Client: One leucine on a target loop catches my eye, because so many side chains of the starting binder crowd around it. The target is the sulfur-oxidizing protein SoxY from Alphaproteobacteria, perhaps only one domain of it, and the binder is a 67-residue minibinder.
Target sequence: MSNPRLRRRALLTLLALPWPAAAAGLQEAIRDAVGEGAFTEAGITLALPATAENGGQVPLTVQVESPQTEALHVTAIHIFATRNPTPGVASFRLTPLLARAEVQTRIRLAEHQQVIAIAVMSDGTRRRAVAEARVSTGGCLA
Starting binder: MDIKKILEAFFSKFKYPVKFRLKKESDNVLALRMEQEEKNLEFVAFVKKRNKKQWEKLLEVFKEYLQ

Predicted complex (target, then binder):
Amino acid sequence: MSNPRLRRRALLTLLALPWPAAAAGLQEAIRDAVGEGAFTEAGITLALPATAENGGQVPLTVQVESPQTEALHVTAIHIFATRNPTPGVASFRLTPLLARAEVQTRIRLAEHQQVIAIAVMSDGTRRRAVAEARVSTGGCLA
Amino acid sequence: MDIKKILEAFFSKFKYPVKFRLKKESDNVLALRMEQEEKNLEFVAFVKKRNKKQWEKLLEVFKEYLQ
């Protein structure tokens, strides 16, 4: 059921935001991974190079502000690529035994696109970071 | 406890070879890099000082990241 409130201007502004609404499977992949509900943008960072030389091995780091105690910790980090054929790129389960809620890895990006990182906290809250990545056209995009 | 031997034994059981490196990050924190070149996978995790049982629990989680 959609909200009947007239926020047409705000909706148009949201459609102009950097992540595409056109990836039909993206919203489903996110919902399947973390459920429905609001995200907060604070307390999570997503770092990757502005331009990657090799789209097959794009380095990235996700850092989440977290004590990583049994009482409060990151339980999972999910990474999505908005224009990959399969939007869900990687998922990591985390535990309080880790010193930091930080993942450093490499992902495959098919083309220039947005990357979304979502952290699920043990209290049920969810944090989201979005970053743009460009893949060099001098490398292989095919 | 010899953490490197525990890691060597655990990572030797994977279908694809796992290279790992354990480096002191601070007094109580180790950085563990895990890499499977054949699968193009690389992960770095930061682990507090832990006993053998806790390491075994962490390794079961890291197993999910690897082939």
């Amino acid at each position: 059921m959609s909200n009947p409130r007239l926020r047409r201007r705000a909706l148009l502004t949201l459609l102009a935001l950097p992540w595409p609404a056109a990836a039909a499977g993206l919203q489903e992949a996110i919902r399947d991974a973390v459920g429905e509900g609001a995200f907060t943008e604070a307390g999570i960072t997503l770092a990757l190079p502005a331009t990657a030389e090799n789209g097959g091995q794009v380095p990235l780091t996700v850092q989440v502000e977290s004590p990583q105690t049994e009482a409060l910790h990151v339980t999972a980090i999910h990474i999505f690529a908005t224009r990959n054929p399969t939007p869900g790129v990687a998922s990591f389960r985390l535990t309080p035994l880790l010193a930091r809620a930080e993942v450093q890895t490499r992902i495959r990006l098919a083309e220039h696109q947005q990357v979304i990182a979502i952290a699920v906290m043990s209290d049920g809250t969810r944090r989201r970071a979005v970053a743009e990545a460009r893949v060099s056209t001098g490398g292989c995009l095919a | 406890m010899d953490i490197k031997k525990i890691l060597e034994a655990f990572f030797s059981k994977f279908k694809y070879p796992v290279k790992f490196r354990l480096k002191k990050e601070s007094d109580n924190v180790l950085a563990l890099r895990m890499e499977q070149e054949e699968k193009n996978l690389e992960f770095v995790a930061f682990v507090k000082k832990r006993n053998k049982k806790q390491w075994e629990k962490l390794l079961e989680v890291f197993k999910e990241y690897l082939q």
Which leucine is it, and what surrounds it?

Consultant: It is target Leu97. Binder Arg50, Gln54, Lys57 and Leu58 all pack against it in the model. Nearby, binder Phe62 packs on target Leu98, while Glu25 and Glu64 form salt bridges with target Arg100 and Arg93. Binder strand 3 pairs with the target through backbone hydrogen bonds. Everything here is computed, not measured: structures are predicted, and binding is judged from how their interfaces score. The starting binder is the first working design.

Client: The first trial joins two swaps on neighboring strands, p.Val29Pro + p.Lys48Val. How does it fare?

Consultant: It comes out far behind in the prediction, so the working design stays. Val29 and Lys48 both pack on target Ala99 beforehand. Afterwards the model offers no placement of the binder that can be trusted, so there are no new contacts to compare. Proline fits poorly in a strand, which may contribute, but the pair can't be separated.

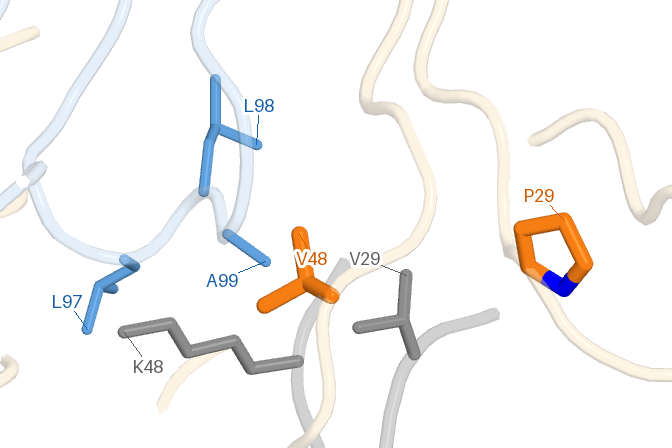
p.Val29Pro + p.Lys48Val, with target Leu97, Leu98 and Ala99 in blue, the old side chains in gray and the new ones in orange. In every panel, a dashed line is a polar contact in that particular model; only those that persist from model to model count as bonds in the text.

Client: On helix 2, what does p.Val61Ile do?

Consultant: Very little: it is computed to be neutral, and the working design is unchanged. Val61 packs on target Arg93; Ile61 keeps that contact and adds one with target Thr95. The side chain is only slightly larger and still nonpolar, which probably explains the small effect.

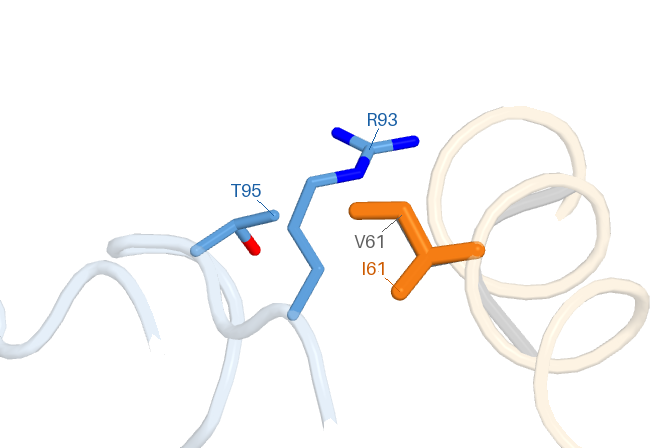
p.Val61Ile beside target Arg93 and Thr95.

Client: One residue along is p.Phe62Tyr. What does the added hydroxyl do?

Consultant: This swap is predicted to bind more weakly, and it is not kept. Phe62 packs on target Leu98, whereas Tyr62 makes only slight contact with it. A polar hydroxyl is likely a poor match for a leucine.

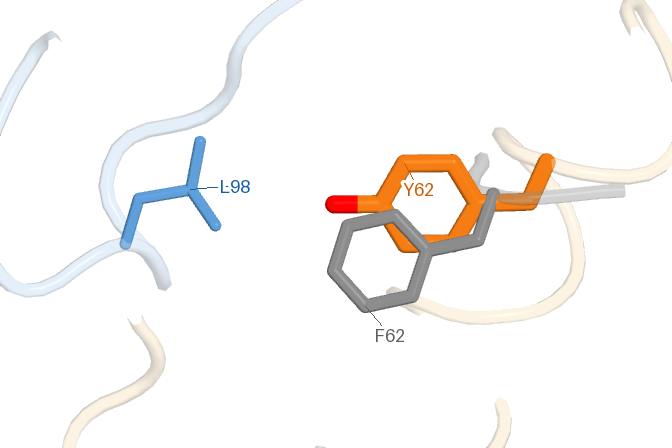
p.Phe62Tyr facing target Leu98.

Client: Next is p.Glu64Tyr, also on helix 2.

Consultant: The swap is computed to be unfavorable, so Glu64 remains. Glu64 holds target Arg93 in a salt bridge. Tyr64 replaces that with a hydrogen bond and packing on the same arginine, while binder Phe62 loses its packing on target Leu98. The missing negative charge opposite Arg93 is a plausible cause.

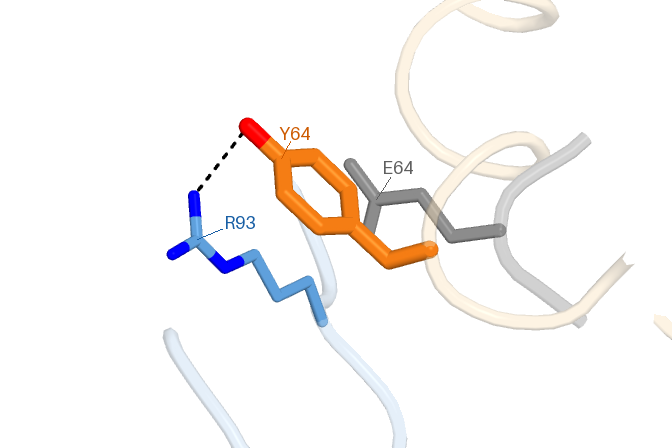
p.Glu64Tyr at target Arg93.

Client: In the middle of strand 3, what about p.Ala45Asn?

Consultant: It scores far below the working design and is dropped. Yet Ala45 only grazes target Leu98, and Asn45 only grazes Leu98 and Glu102. These contacts don't explain so large a loss; a larger side chain may simply fit badly here.

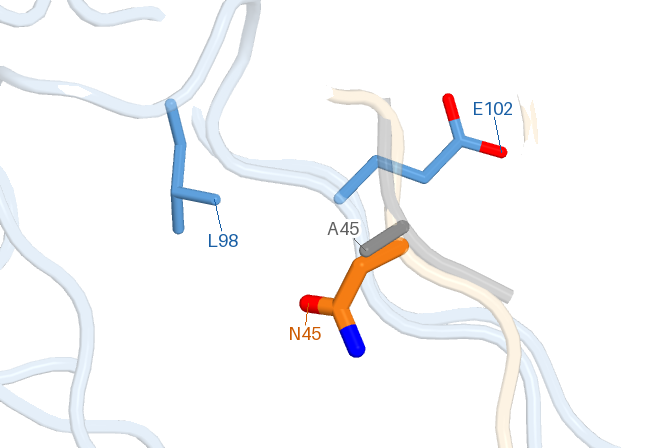
p.Ala45Asn near target Leu98 and Glu102.

Client: The next trial pairs a strand 3 swap with one in the loop that follows: p.Asn40Gly + p.Arg50Pro.

Consultant: The pair comes out level in the prediction, and the working design stays. The side chain of Asn40 hydrogen-bonds to target Gln57 and to the backbone of Gly56, and packs on Gln57; Gly40 holds nothing steadily. Pro50 likewise loses Arg50's packing on target Leu97 and its hydrogen bond to that residue's backbone. Meanwhile, binder Lys48 gains side-chain hydrogen bonds to the backbones of target Gln68 and Pro96, plus packing on Leu98. Those gains may offset the losses.

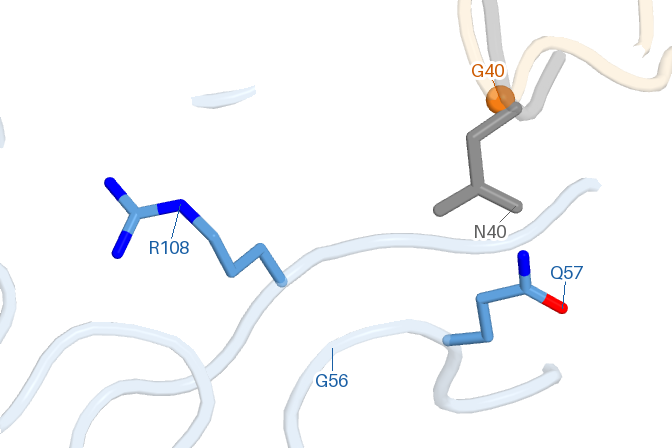
p.Asn40Gly near target Gly56, Gln57 and Arg108.

Client: Back on helix 2, p.Lys57Glu reverses a charge. What follows?

Consultant: The swap is predicted to boost binding, and Glu57 joins the working design. Both Lys57 and Glu57 pack on target Leu97, so the listed contacts don't account for the gain. One inference is that a negative charge better suits a target face rich in arginine.

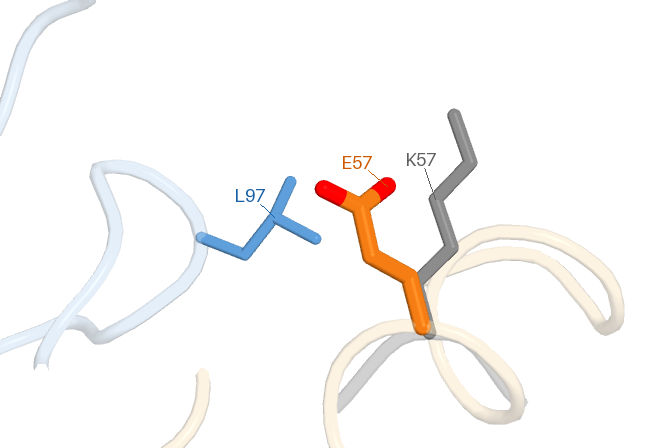
p.Lys57Glu beside target Leu97.

Client: And p.Lys49Pro, in the loop after strand 3?

Consultant: It comes out behind in the prediction, so Lys49 stays. Lys49 has no steady target contact, and Pro49 just grazes Leu97. The visible loss is next door: binder Arg50 gives up its packing on Leu97 and its side-chain hydrogen bonds to the backbones of target Pro96 and Leu97. Proline's rigidity may disturb this loop.

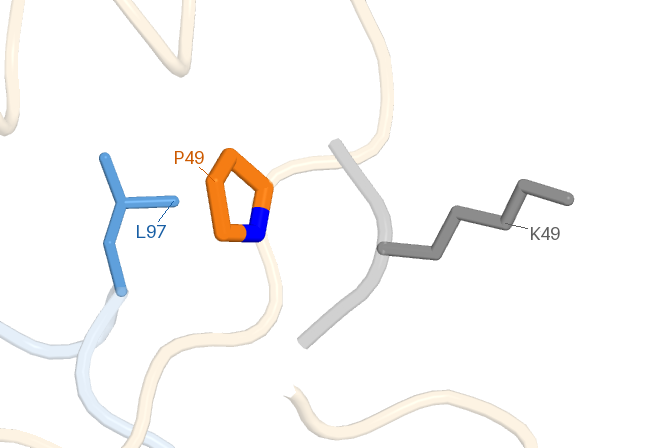
p.Lys49Pro near target Leu97, with the old binder laid onto the new pose.

Client: Two swaps come together next, on strand 1 and helix 2: p.Glu25Asp + p.Tyr65Trp.

Consultant: Together they are predicted to bind more tightly, and both enter the working design. Asp25 keeps the salt bridge with target Arg100 but not Glu25's packing on it. Trp65 keeps Tyr65's packing on target Phe92 and its side-chain hydrogen bond to the backbone of Arg93, and adds packing on Val103. The larger aromatic surface may help, though the trial doesn't show which swap matters.

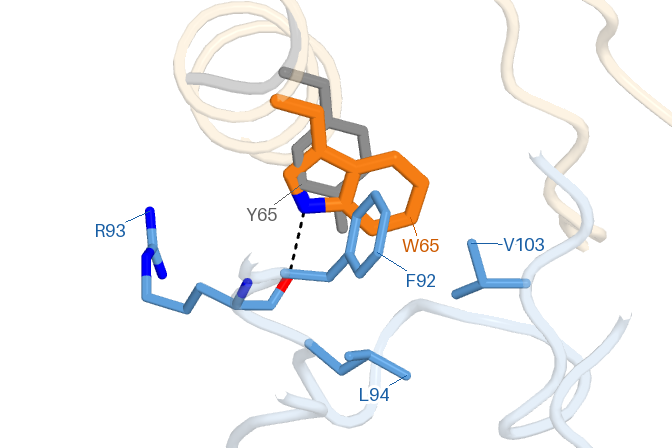
p.Tyr65Trp among target Phe92, Arg93, Leu94 and Val103.

Client: What does strand 3 make of p.Phe46Gln?

Consultant: The swap is predicted to diminish binding and is not carried forward. Gln46 keeps the backbone pairing with target Ala99 and the packing on Arg100, but loses Phe46's packing on Glu102 and Gln104. Giving up a broad aromatic side chain probably costs contact area.

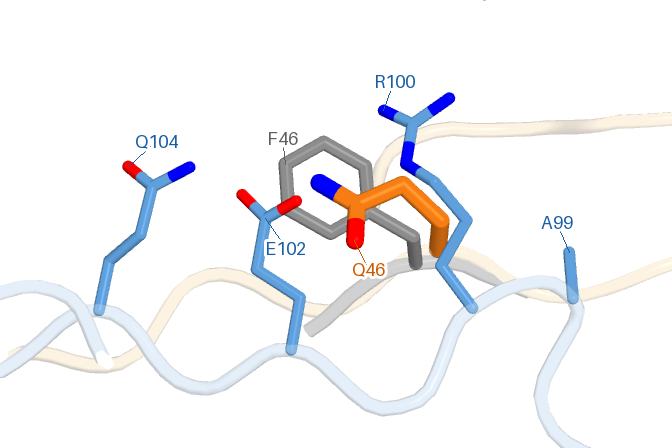
p.Phe46Gln with target Ala99, Arg100, Glu102 and Gln104.

Client: Then two adjacent strand 3 residues grow larger: p.Val44Leu + p.Ala45Ile.

Consultant: That pair is computed to be strongly unfavorable, and the working design stands. Leu44 keeps its backbone pairing with target Gln104 and its packing there, and Ile45 still only grazes Leu98 and Glu102. The losses are elsewhere in the binder: Phe46 leaves Gln104, Phe62 leaves Leu98 and Trp65 leaves Val103. Added bulk may be pushing these neighbors away, but neither swap can be blamed alone.

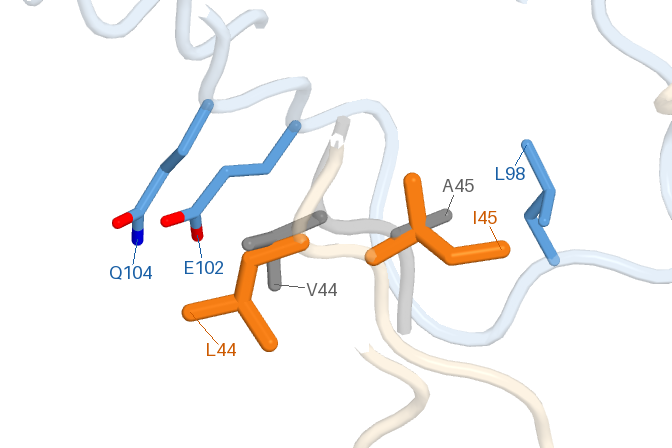
p.Val44Leu + p.Ala45Ile with target Leu98, Glu102 and Gln104.

Client: On helix 2, how does p.Leu58Arg + p.Val61Pro do?

Consultant: It scores far below the working design and is rejected. Arg58 still packs on target Leu97 but loses Leu98, and Pro61 loses Arg93. The whole pose shifts: binder Trp55 gains Leu97, while Gln54 leaves it, Val44 stops packing on Gln104, and Arg50 loses its hydrogen bond to the backbone of Pro96. A charge against leucines and a proline within a helix are both plausible causes, and the trial can't separate them.

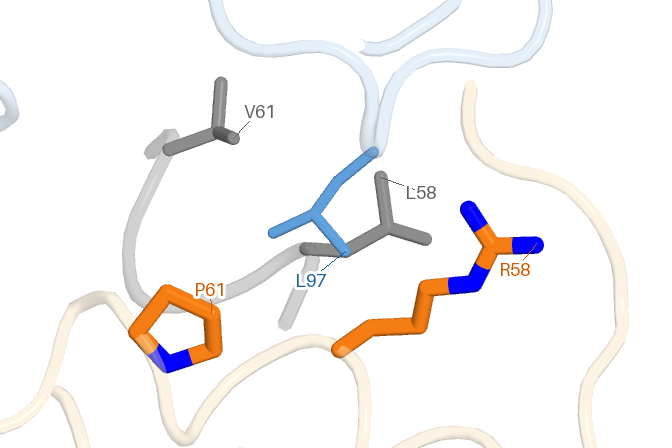
p.Leu58Arg + p.Val61Pro near target Leu97, with the old binder laid onto the new pose.

Client: Position 46 comes up again, now as p.Phe46Arg.

Consultant: Here the prediction falls a long way behind, and Phe46 stays. Arg46 keeps the backbone pairing with target Ala99 and the packing on Arg100, and gains a salt bridge with Glu102. Binder Trp65 also picks up Leu98. Against that, packing on Gln104 is lost and two positive charges now sit close together, at binder Arg46 and target Arg100. That repulsion may outweigh the new salt bridge.

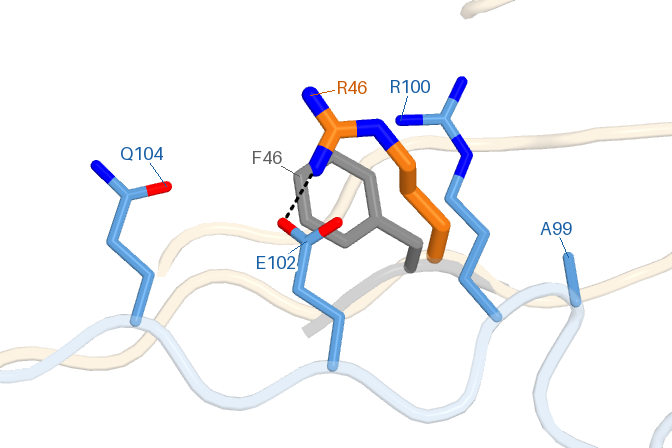
p.Phe46Arg with target Ala99, Arg100, Glu102 and Gln104.

Client: And p.Trp65Phe, which keeps an aromatic ring on helix 2?

Consultant: This swap is predicted to bind much more weakly, so Trp65 remains. Phe65 packs on target Phe92 and Arg93 but loses Val103 and the hydrogen bond to Arg93's backbone. Binder Phe43 also loses target Thr105. Phenylalanine has no side-chain group that can replace the hydrogen bond, a likely part of the cost.

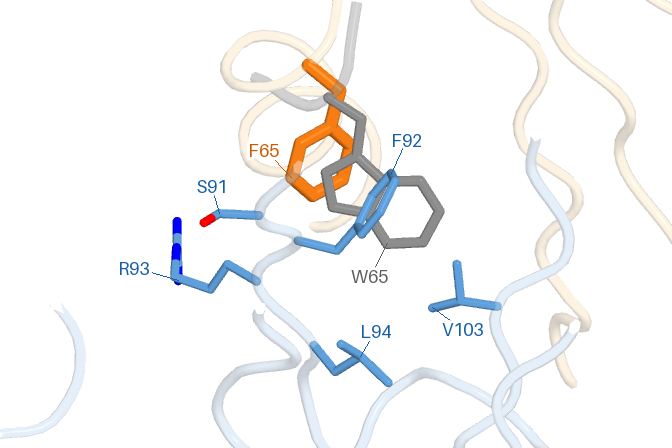
p.Trp65Phe among target Ser91, Phe92, Arg93, Leu94 and Val103.

Client: What if helix 2 puts a large aromatic against Leu97, with p.Gln54Trp?

Consultant: It is computed to be highly unfavorable, and Gln54 is kept. Both side chains pack on target Leu97. Around them, binder Lys48 gains hydrogen bonds to the backbones of Gln68, Pro96 and Leu97, while Arg50 loses those to Pro96 and Leu97, and Phe46 leaves Gln104. This mixed exchange doesn't explain so large a drop, though tryptophan's bulk may be a burden.

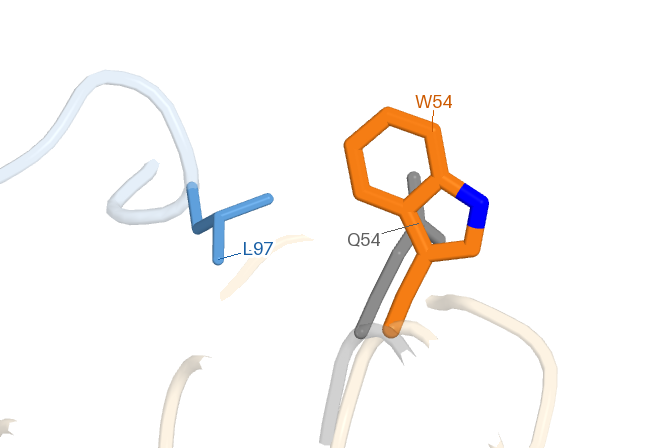
p.Gln54Trp beside target Leu97.

Client: A milder change on the same helix is p.Leu58Met.

Consultant: It scores about level with the working design, which doesn't change. Met58 still packs on target Leu97 and Leu98. Nearby, binder Val61 gains Thr95, Gln54 loses Leu97, and Arg50 loses its hydrogen bond to the backbone of Pro96. One nonpolar side chain replaces another of similar size, which fits the small effect.

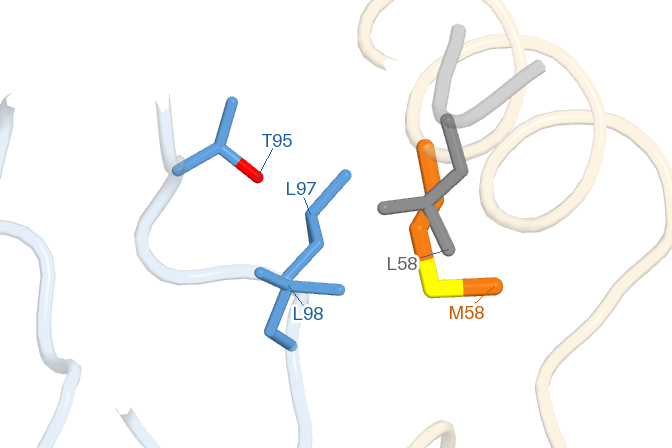
p.Leu58Met with target Thr95, Leu97 and Leu98.

Client: In the loop, what happens with p.Arg50Leu?

Consultant: The swap comes out ahead in the prediction, and Leu50 enters the working design. Arg50's hydrogen bonds to the backbones of target Pro96 and Leu97 disappear, but packing on Leu97 remains. Binder Lys48 now hydrogen-bonds through its side chain to the backbones of Gln68 and Pro96, and pairs backbone to backbone with Leu97. A nonpolar side chain plausibly suits Leu97 better.

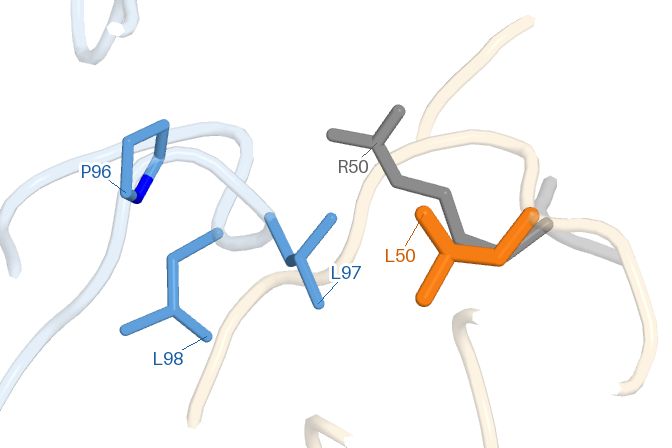
p.Arg50Leu near target Pro96, Leu97 and Leu98.

Client: With Leu50 in place, what does p.Lys48Leu do on strand 3?

Consultant: It is predicted to diminish binding severely, and Lys48 stays. Lys48 has those hydrogen bonds to Gln68, Pro96 and Leu97, and packs on Leu97, Leu98 and Ala99. With Leu48, the model again gives no reliable placement. Leucine can't supply the side-chain hydrogen bonds, which may be part of the reason.

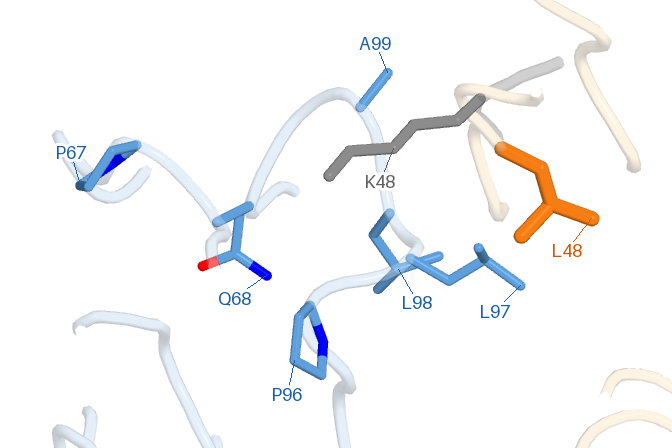
p.Lys48Leu with target Pro67, Gln68, Pro96, Leu97, Leu98 and Ala99.

Client: Which design is the overall best, then?

Consultant: It is the working design as it now stands, the start plus p.Glu25Asp + p.Arg50Leu + p.Lys57Glu + p.Tyr65Trp. It is predicted to bind far more tightly than the start, with a confidently modelled interface.
Final binder: MDIKKILEAFFSKFKYPVKFRLKKDSDNVLALRMEQEEKNLEFVAFVKKLNKKQWEELLEVFKEWLQ

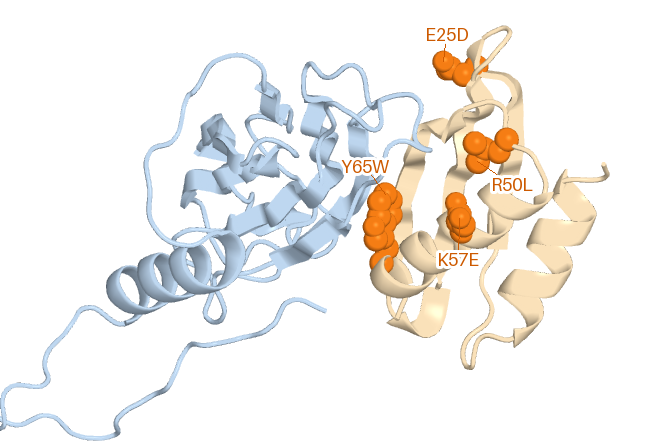
The whole final complex, with the target in pale blue, the binder in pale orange and the side chains that differ from the start as orange spheres.

Client: What does this target want from a binder?

Consultant: The predictions favor nonpolar side chains against target Leu97 and Leu98: leucine at binder position 50, leucine or methionine at 58, and phenylalanine rather than tyrosine at 62. Position 61 accepts valine or isoleucine beside Arg93.

Charge should answer the target's arginines. Glutamate at 64 outperforms tyrosine opposite Arg93, and either acid at 25 keeps the salt bridge with Arg100. Glutamate is also favored at 57, though its contacts don't say why.

On strand 3, phenylalanine at 46 beats both glutamine and arginine near Arg100, and lysine at 48 looks important beside Gln68, Pro96 and Leu97. At 65, tryptophan is clearly favored over phenylalanine; its edge over tyrosine is less certain, because that swap came with the one at 25.

The predictions advise against proline at 49, tryptophan at 54 and asparagine at 45. Larger nonpolar residues at 44 and 45, proline at 29 or 61, and arginine at 58 also look risky, but those were tried only in pairs, so the blame stays shared.